Side-chain changes in a minibinder against a Pseudomonadaceae antitoxin domain

The surface this binder covered was a patch of aromatic and aliphatic side chains, contributed by the target's helices and neighboring loops, with charged residues and a stretch of accessible loop backbone alongside. The target was an antitoxin Xre/MbcA/ParS-like toxin-binding domain-containing protein from Pseudomonadaceae. All structures and binding effects here were computed, and none was measured.

Target sequence: MVRSASEIELIKAATDLFVGDEQRTAEWLNMPAKALNGRRPINMTNSDAELRLALDLIGRLQHGIFT

Starting 84-residue minibinder: PLSLKEFKRRLKKLKKENPDDFVDAISVLKAMAKAYAEDVGDEDDEEEVLSVFDIIENDDDDNEDAYSKALSIYRYVMAKKKNS

Computed backbone of the complex, before any changes:
Amino acid sequence: MVRSASEIELIKAATDLFVGDEQRTAEWLNMPAKALNGRRPINMTNSDAELRLALDLIGRLQHGIFT
Amino acid sequence: PLSLKEFKRRLKKLKKENPDDFVDAISVLKAMAKAYAEDVGDEDDEEEVLSVFDIIENDDDDNEDAYSKALSIYRYVMAKKKNS
């Protein structure tokens, strides 16, 4: 499957959260997220609005706990 | 560096103010804990390491040992940073 620009952006942001750990990034991106109404972050790339929600979540976690 | 007191404060604040984000923060920490368990590779199995976060998620008695272990896992992952 060809990765879209939105998928690349999301994967890059999540990889930064996990400090370059690609395996844990992939695992988390495939887990249902409570803040995304049970959607998996990797499935939030079908519209700009969905992508923004997923990127905002990553940003909140990164700056709220893991800074 | 993040102190135990501040780590606890941030998690408790998040749980109170944004419980959905708290659940997702625990998911991030569990993913980090899997990396820790895989790398430490001695006798701490993944299930025991992950149980720490179940304790924190429930937060029934403010278990200091659970928070201390969680912070050790976080510090381990952060210490693997790629650049100076």

The binder's second helix made most of the contacts. Its V28, L29, A31 and M32 covered the hydrophobic patch, its D24 hydrogen-bonded to the backbone of target K34 and A35, and its D21 and E38 formed salt bridges with target R60 and R24, respectively. Helix 1 rested on target I65, and helix 4 reached target V19 and F66. Both chains had a D21, a K34 and an A35, so watch which is meant. Every change was made in the binder, on the current lead.

Step 1 combined A35S, Y74F and S84Q, and the variant was predicted to gain affinity over the starting design. On helix 4, F74 lay against target F66 as the tyrosine had, without a hydroxyl that may have been unwelcome in a nonpolar spot. On helix 2, the alanine had rested on target R24, whereas the serine only grazed target D21 and R24. Position 84, at the chain's end, had no lasting contact either way. No single change could be credited, and all three went into the current lead.

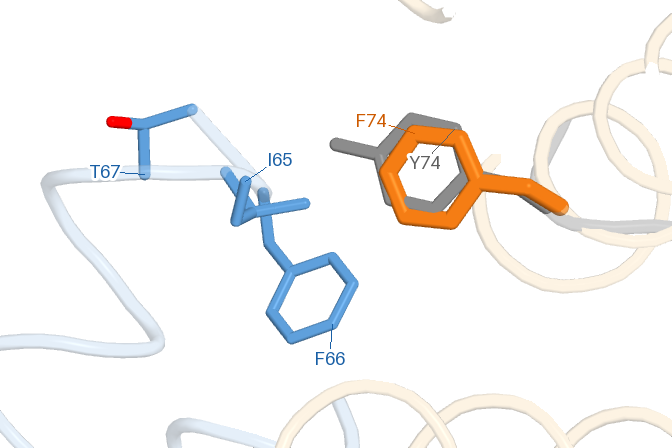
Y74F is shown near target I65, F66 and T67, with the old side chain gray, the new one orange and target residues blue. Only one of the repeated predictions is pictured each time, with dashes for its possible hydrogen bonds; a bond that most other predictions lack is treated as absent in the text.

Step 2 tried V28F, and modelled binding was weaker than the current lead's. The valine on helix 2 had nestled among target L17, F18, W28 and F66. Phenylalanine lost target W28, and binder D24 came away from target L57, although binder D21 added packing against target R60. The ring was probably too bulky for a space that suited valine, so valine stayed.

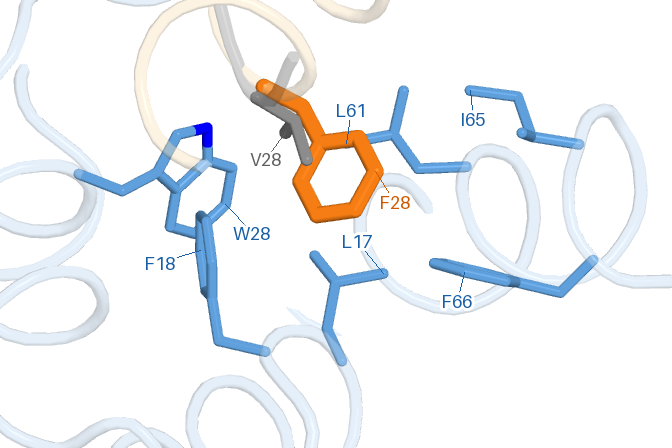
V28F is shown among target L17, F18, W28 and F66.

Step 3 brought in D20H, D24S and S35Q, a likely setback for predicted affinity. The binder shifted on the target. S24 hydrogen-bonded to target W28 and touched L61, but the aspartate's bonds to the backbone of target K34 and A35 were gone. H20 kept only target K34, Q35 brushed target V19, and binder R10 lost its hydrogen bond to the target I65 backbone. I suspected the loss of D24 most, though this step could not separate the three. None was kept.

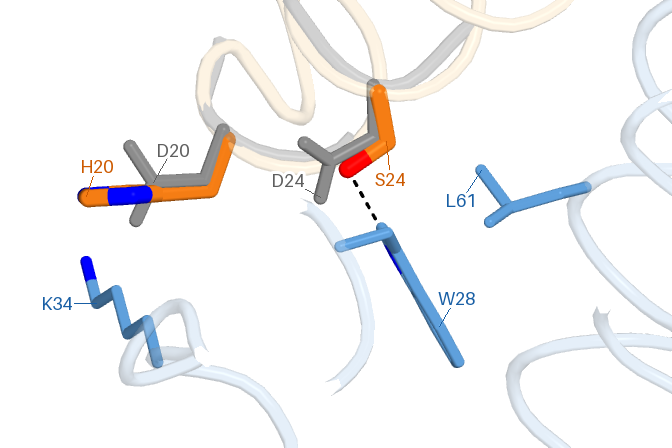
D24S and D20H are shown with target W28, K34 and L61, with the old binder laid onto the new pose.

Step 4 was L14M, which I'd call neutral for predicted binding. On helix 1, leucine had leaned on target I65, while methionine reached target G64. A few contacts appeared elsewhere, including binder R10 with target T67, but binder V28 lost target F66. It looked like an even trade, and leucine remained.

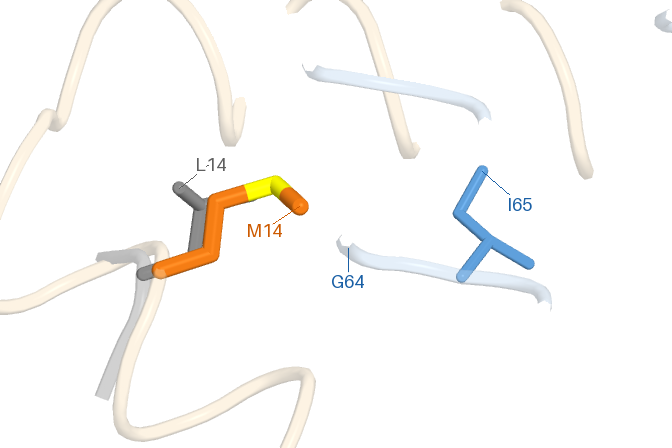
L14M is shown beside target G64 and I65.

Step 5, N18R, gave a computed affinity similar to the current lead's. The loop asparagine had only skimmed target R60. Arginine lay against it, which also put two positive charges close together, so repulsion may have offset the added contact. The change was left out.

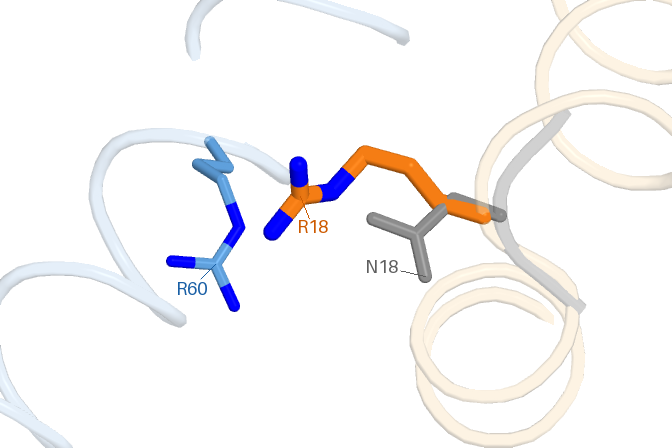
N18R is shown beside target R60.

Step 6 made D20E, and the variant was expected to keep the current lead's affinity. Both acids, early in helix 2, rested against target K34 and A35. The extra methylene found no new partner, and aspartate stayed.

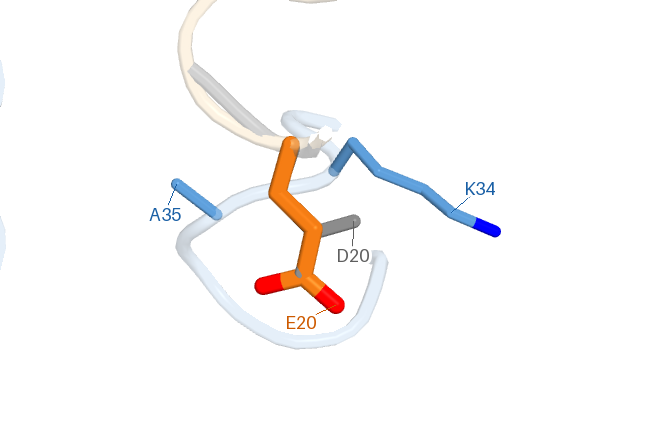
D20E is shown with target K34 and A35.

Step 7 combined D24Y, K34R and K81M, and predicted binding was far weaker. No reliable bound arrangement emerged, so the new contacts were unknown. Previously, binder K34 had touched target R24, binder K81 had touched target V19 and D21, and binder D24 had held the target's loop backbone. A compact carboxylate accepts hydrogen bonds from backbone amides in a way that bulky tyrosine can hardly copy. That made D24Y a plausible cause, though it was not isolated. All three were dropped.

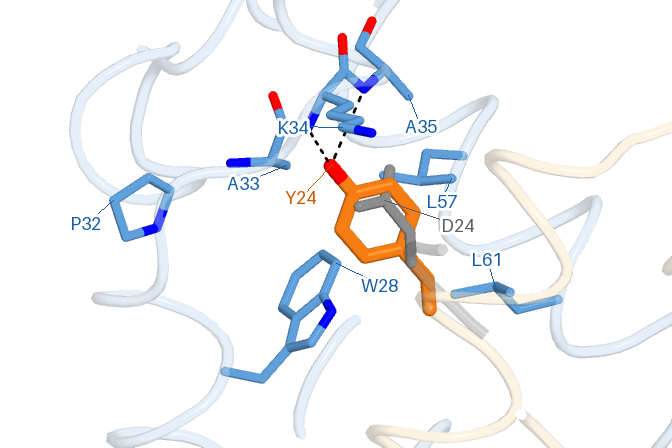
D24Y is shown with target W28, A33, K34, A35, L57 and L61.

Step 8, S35D, was likely a wash according to the prediction. Where serine had made only glancing contact, aspartate packed against target R24 and formed a salt bridge with it. It also sat near the negative target D21, which may have cancelled the benefit. Serine was retained.

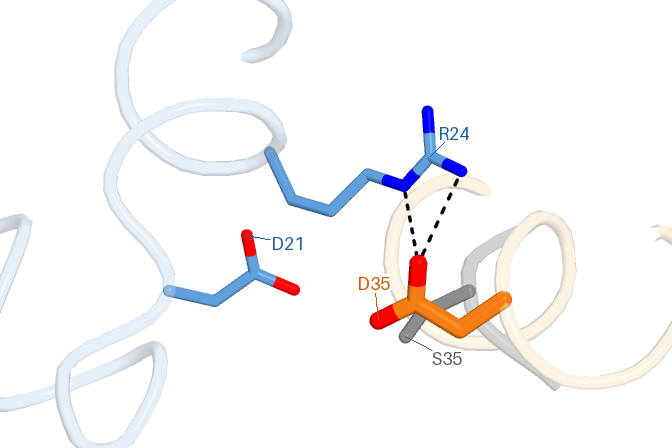
S35D is shown with target D21 and R24.

Step 9 tried N18E, and I'd rate it neutral for modelled binding. An acid near target R60 might have offered a salt bridge, but the glutamate made no persistent contact at all, losing even the asparagine's faint one. Neither charge had helped in this loop, and asparagine stayed.

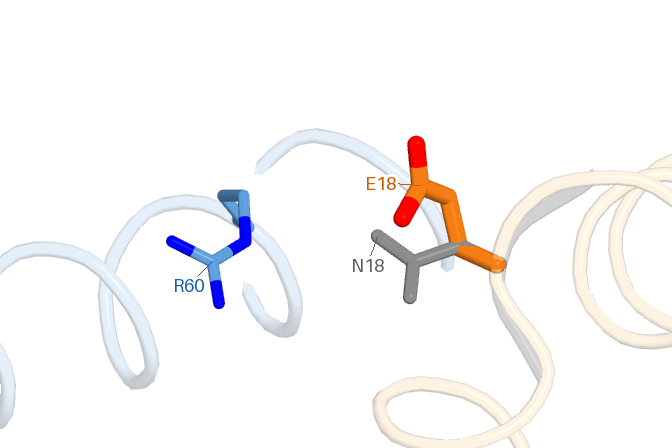
N18E is shown with target R60.

Step 10, D20Y, left computed affinity about level with the current lead. Tyrosine lay on target K34 and A35 just as aspartate had. Together with D20E, this suggested that position 20 needed neither a negative charge nor a particular size. The change was not adopted.

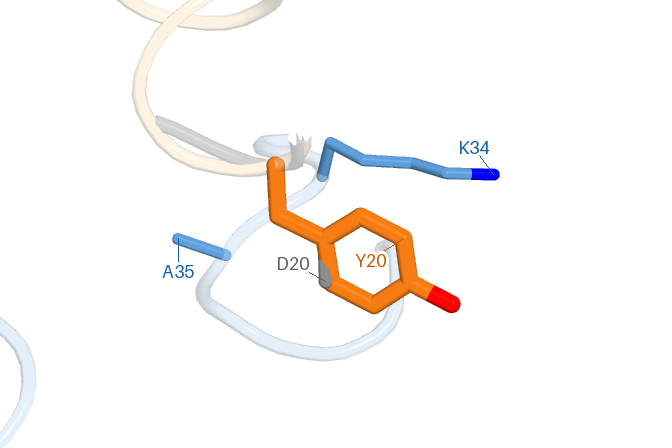
D20Y is shown with target K34 and A35.

Step 11 made K34N, and the variant was predicted to lose affinity. The asparagine on helix 2 kept the lysine's contact with target R24 and added a hydrogen bond to target E27, so the contacts alone did not explain the loss. Perhaps a long, positive side chain was worth more near that glutamate than a neutral hydrogen bond. Lysine stayed.

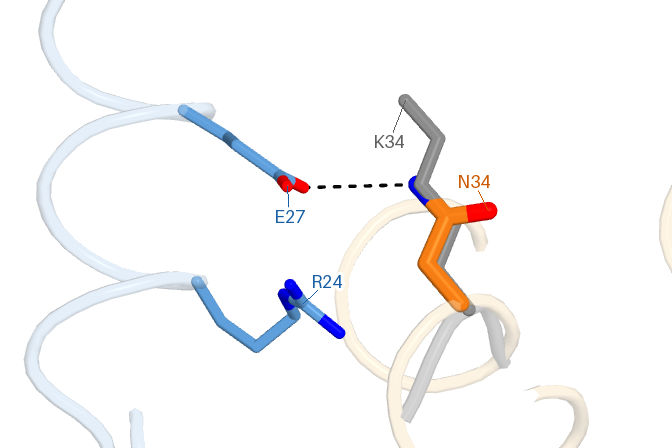
Binder K34N is shown with target R24 and E27.

Step 12 combined D20Q, D21K and V28S, and the variant bound far less strongly in the prediction. It could not be placed on the target with confidence. Binder D20 had rested on the target loop, D21 had paired with target R60, and V28 had sat in the hydrophobic patch. Reversing the charge beside an arginine and putting a hydroxyl among nonpolar groups could each have hurt, but their shares were unknown. The set was discarded.

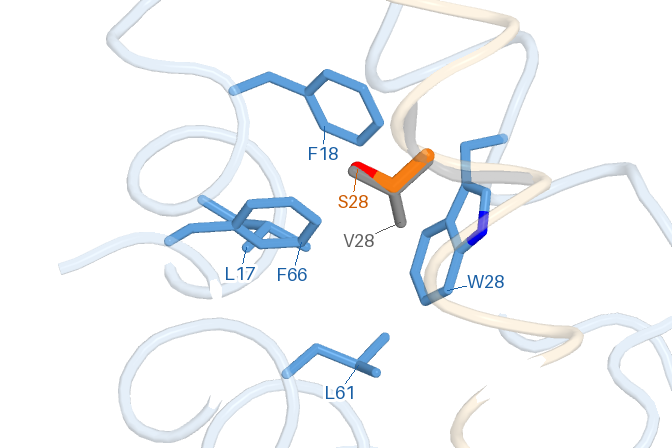
V28S is shown among target L17, F18, W28, L61 and F66, with the variant laid onto the earlier design's pose.

Step 13, K81L, was likely an improvement in computed affinity. On helix 4, leucine touched the same target residues as lysine had, V19 and D21. With the partners unchanged, my inference was that a branched hydrocarbon suited target V19 better and avoided the cost of partly burying a charge. K81L joined the step 1 changes in the current lead.

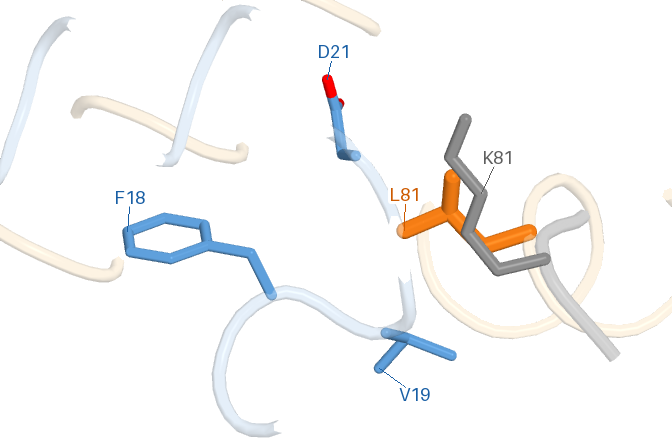
K81L is shown with target F18, V19 and D21.

Step 14 brought L11V, L14F and V28A, which I'd call a heavy loser for predicted binding. On helix 1, V11 scarcely reached target I65, where leucine had packed, while F14 kept target I65 and added L61. A28 still touched target F18 and F66 but lost L17 and W28. A new hydrogen bond from the binder A31 backbone to target R24 did not rescue the variant. The two shortened side chains may have left the interface underfilled, though neither was tested alone. None of the three was carried forward.

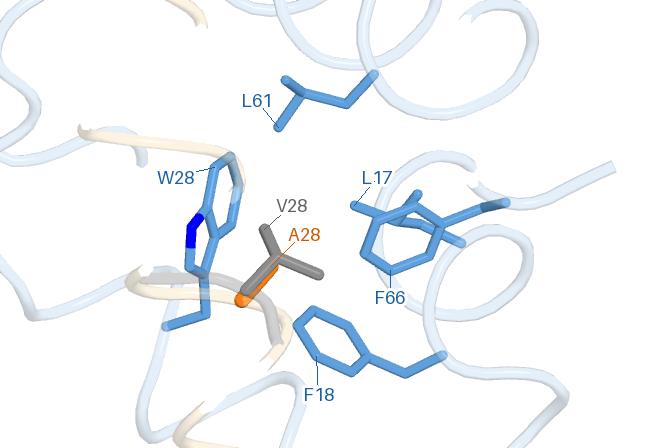
V28A is shown among target L17, F18, W28, L61 and F66.

Step 15, V77A, gave a far lower computed affinity than the current lead. Neither residue had a stable contact with the target, so the interface contacts offered no explanation. The valine may have supported helix 4 within the binder, holding F74, M78 and L81 in place. It was retained.

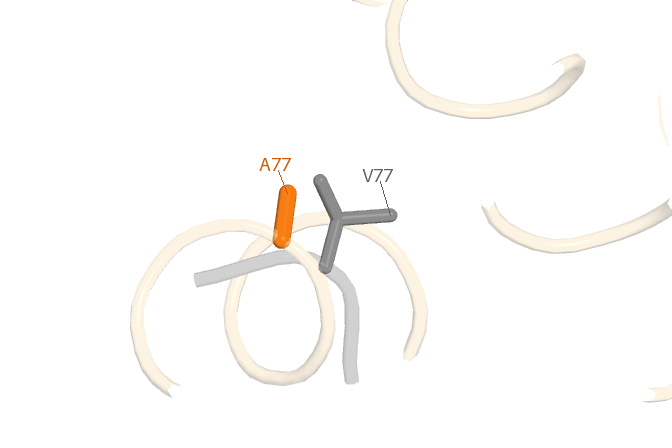
V77A is shown, with no target residue close enough to be drawn.

Step 16 combined N18R, A31L and V49I, and the variant was expected to match the current lead's affinity. On helix 2, alanine had touched only target F18. Leucine also reached target R24, E27, W28 and M31, and its backbone hydrogen-bonded to that arginine. However, binder D24 lost target L57, binder V28 lost target L17, and binder R18 and K34 sat near the like charges of target R60 and R24. Position 49 on helix 3 stayed out of the interface. Gains and losses may have balanced, and the current lead stood.

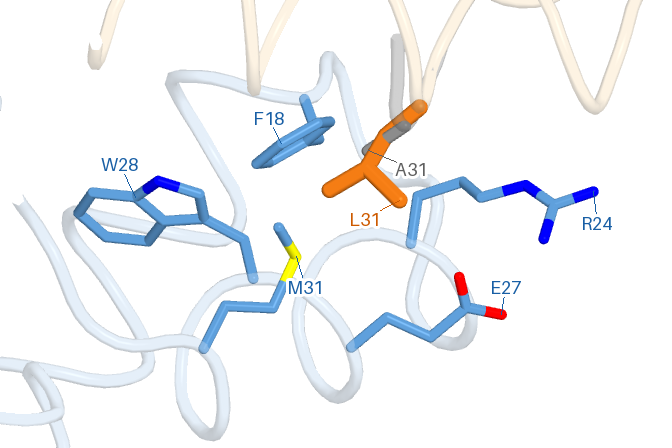
A31L is shown with target F18, R24, E27, W28 and M31.

The best design overall came from step 13. It carried A35S, Y74F, K81L and S84Q, had a confidently modelled interface, and was predicted to bind far better than the start.

Final sequence: PLSLKEFKRRLKKLKKENPDDFVDAISVLKAMAKSYAEDVGDEDDEEEVLSVFDIIENDDDDNEDAYSKALSIFRYVMAKLKNQ

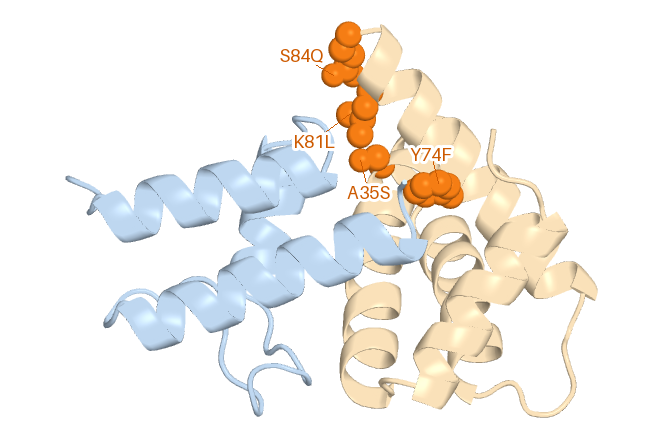
The whole final complex is shown with the target pale blue, the binder pale orange and the side chains that differ from the start as orange spheres.

For this target, the predictions favored a closely fitted nonpolar center. Binder V28 sat among target L17, F18, W28 and F66, backed by binder L29, A31 and M32. Binder L11 and L14 covered target I65, binder F74 met target F66, and binder M78 and L81 covered target V19. Leucine at 81 was the only gain traced to a single change.

Around that center, the favored design matched the target's polar groups. Binder D24 held the backbone of target K34 and A35, and binder R10 held that of target I65 and T67. Binder D21, K34 and E38 formed salt bridges with target R60, E27 and R24, respectively, and in the final model binder S35 hydrogen-bonded to target D21 and R24. Binder positions 18 and 20 tolerated the single changes tried.

The predictions argued against an aromatic ring at binder position 28, asparagine in place of the lysine at 34, and trimming V77 despite its lack of target contact. Less directly, because those changes came in groups, they also argued against replacing D24, reversing the charge of binder D21, and shrinking L11 or V28.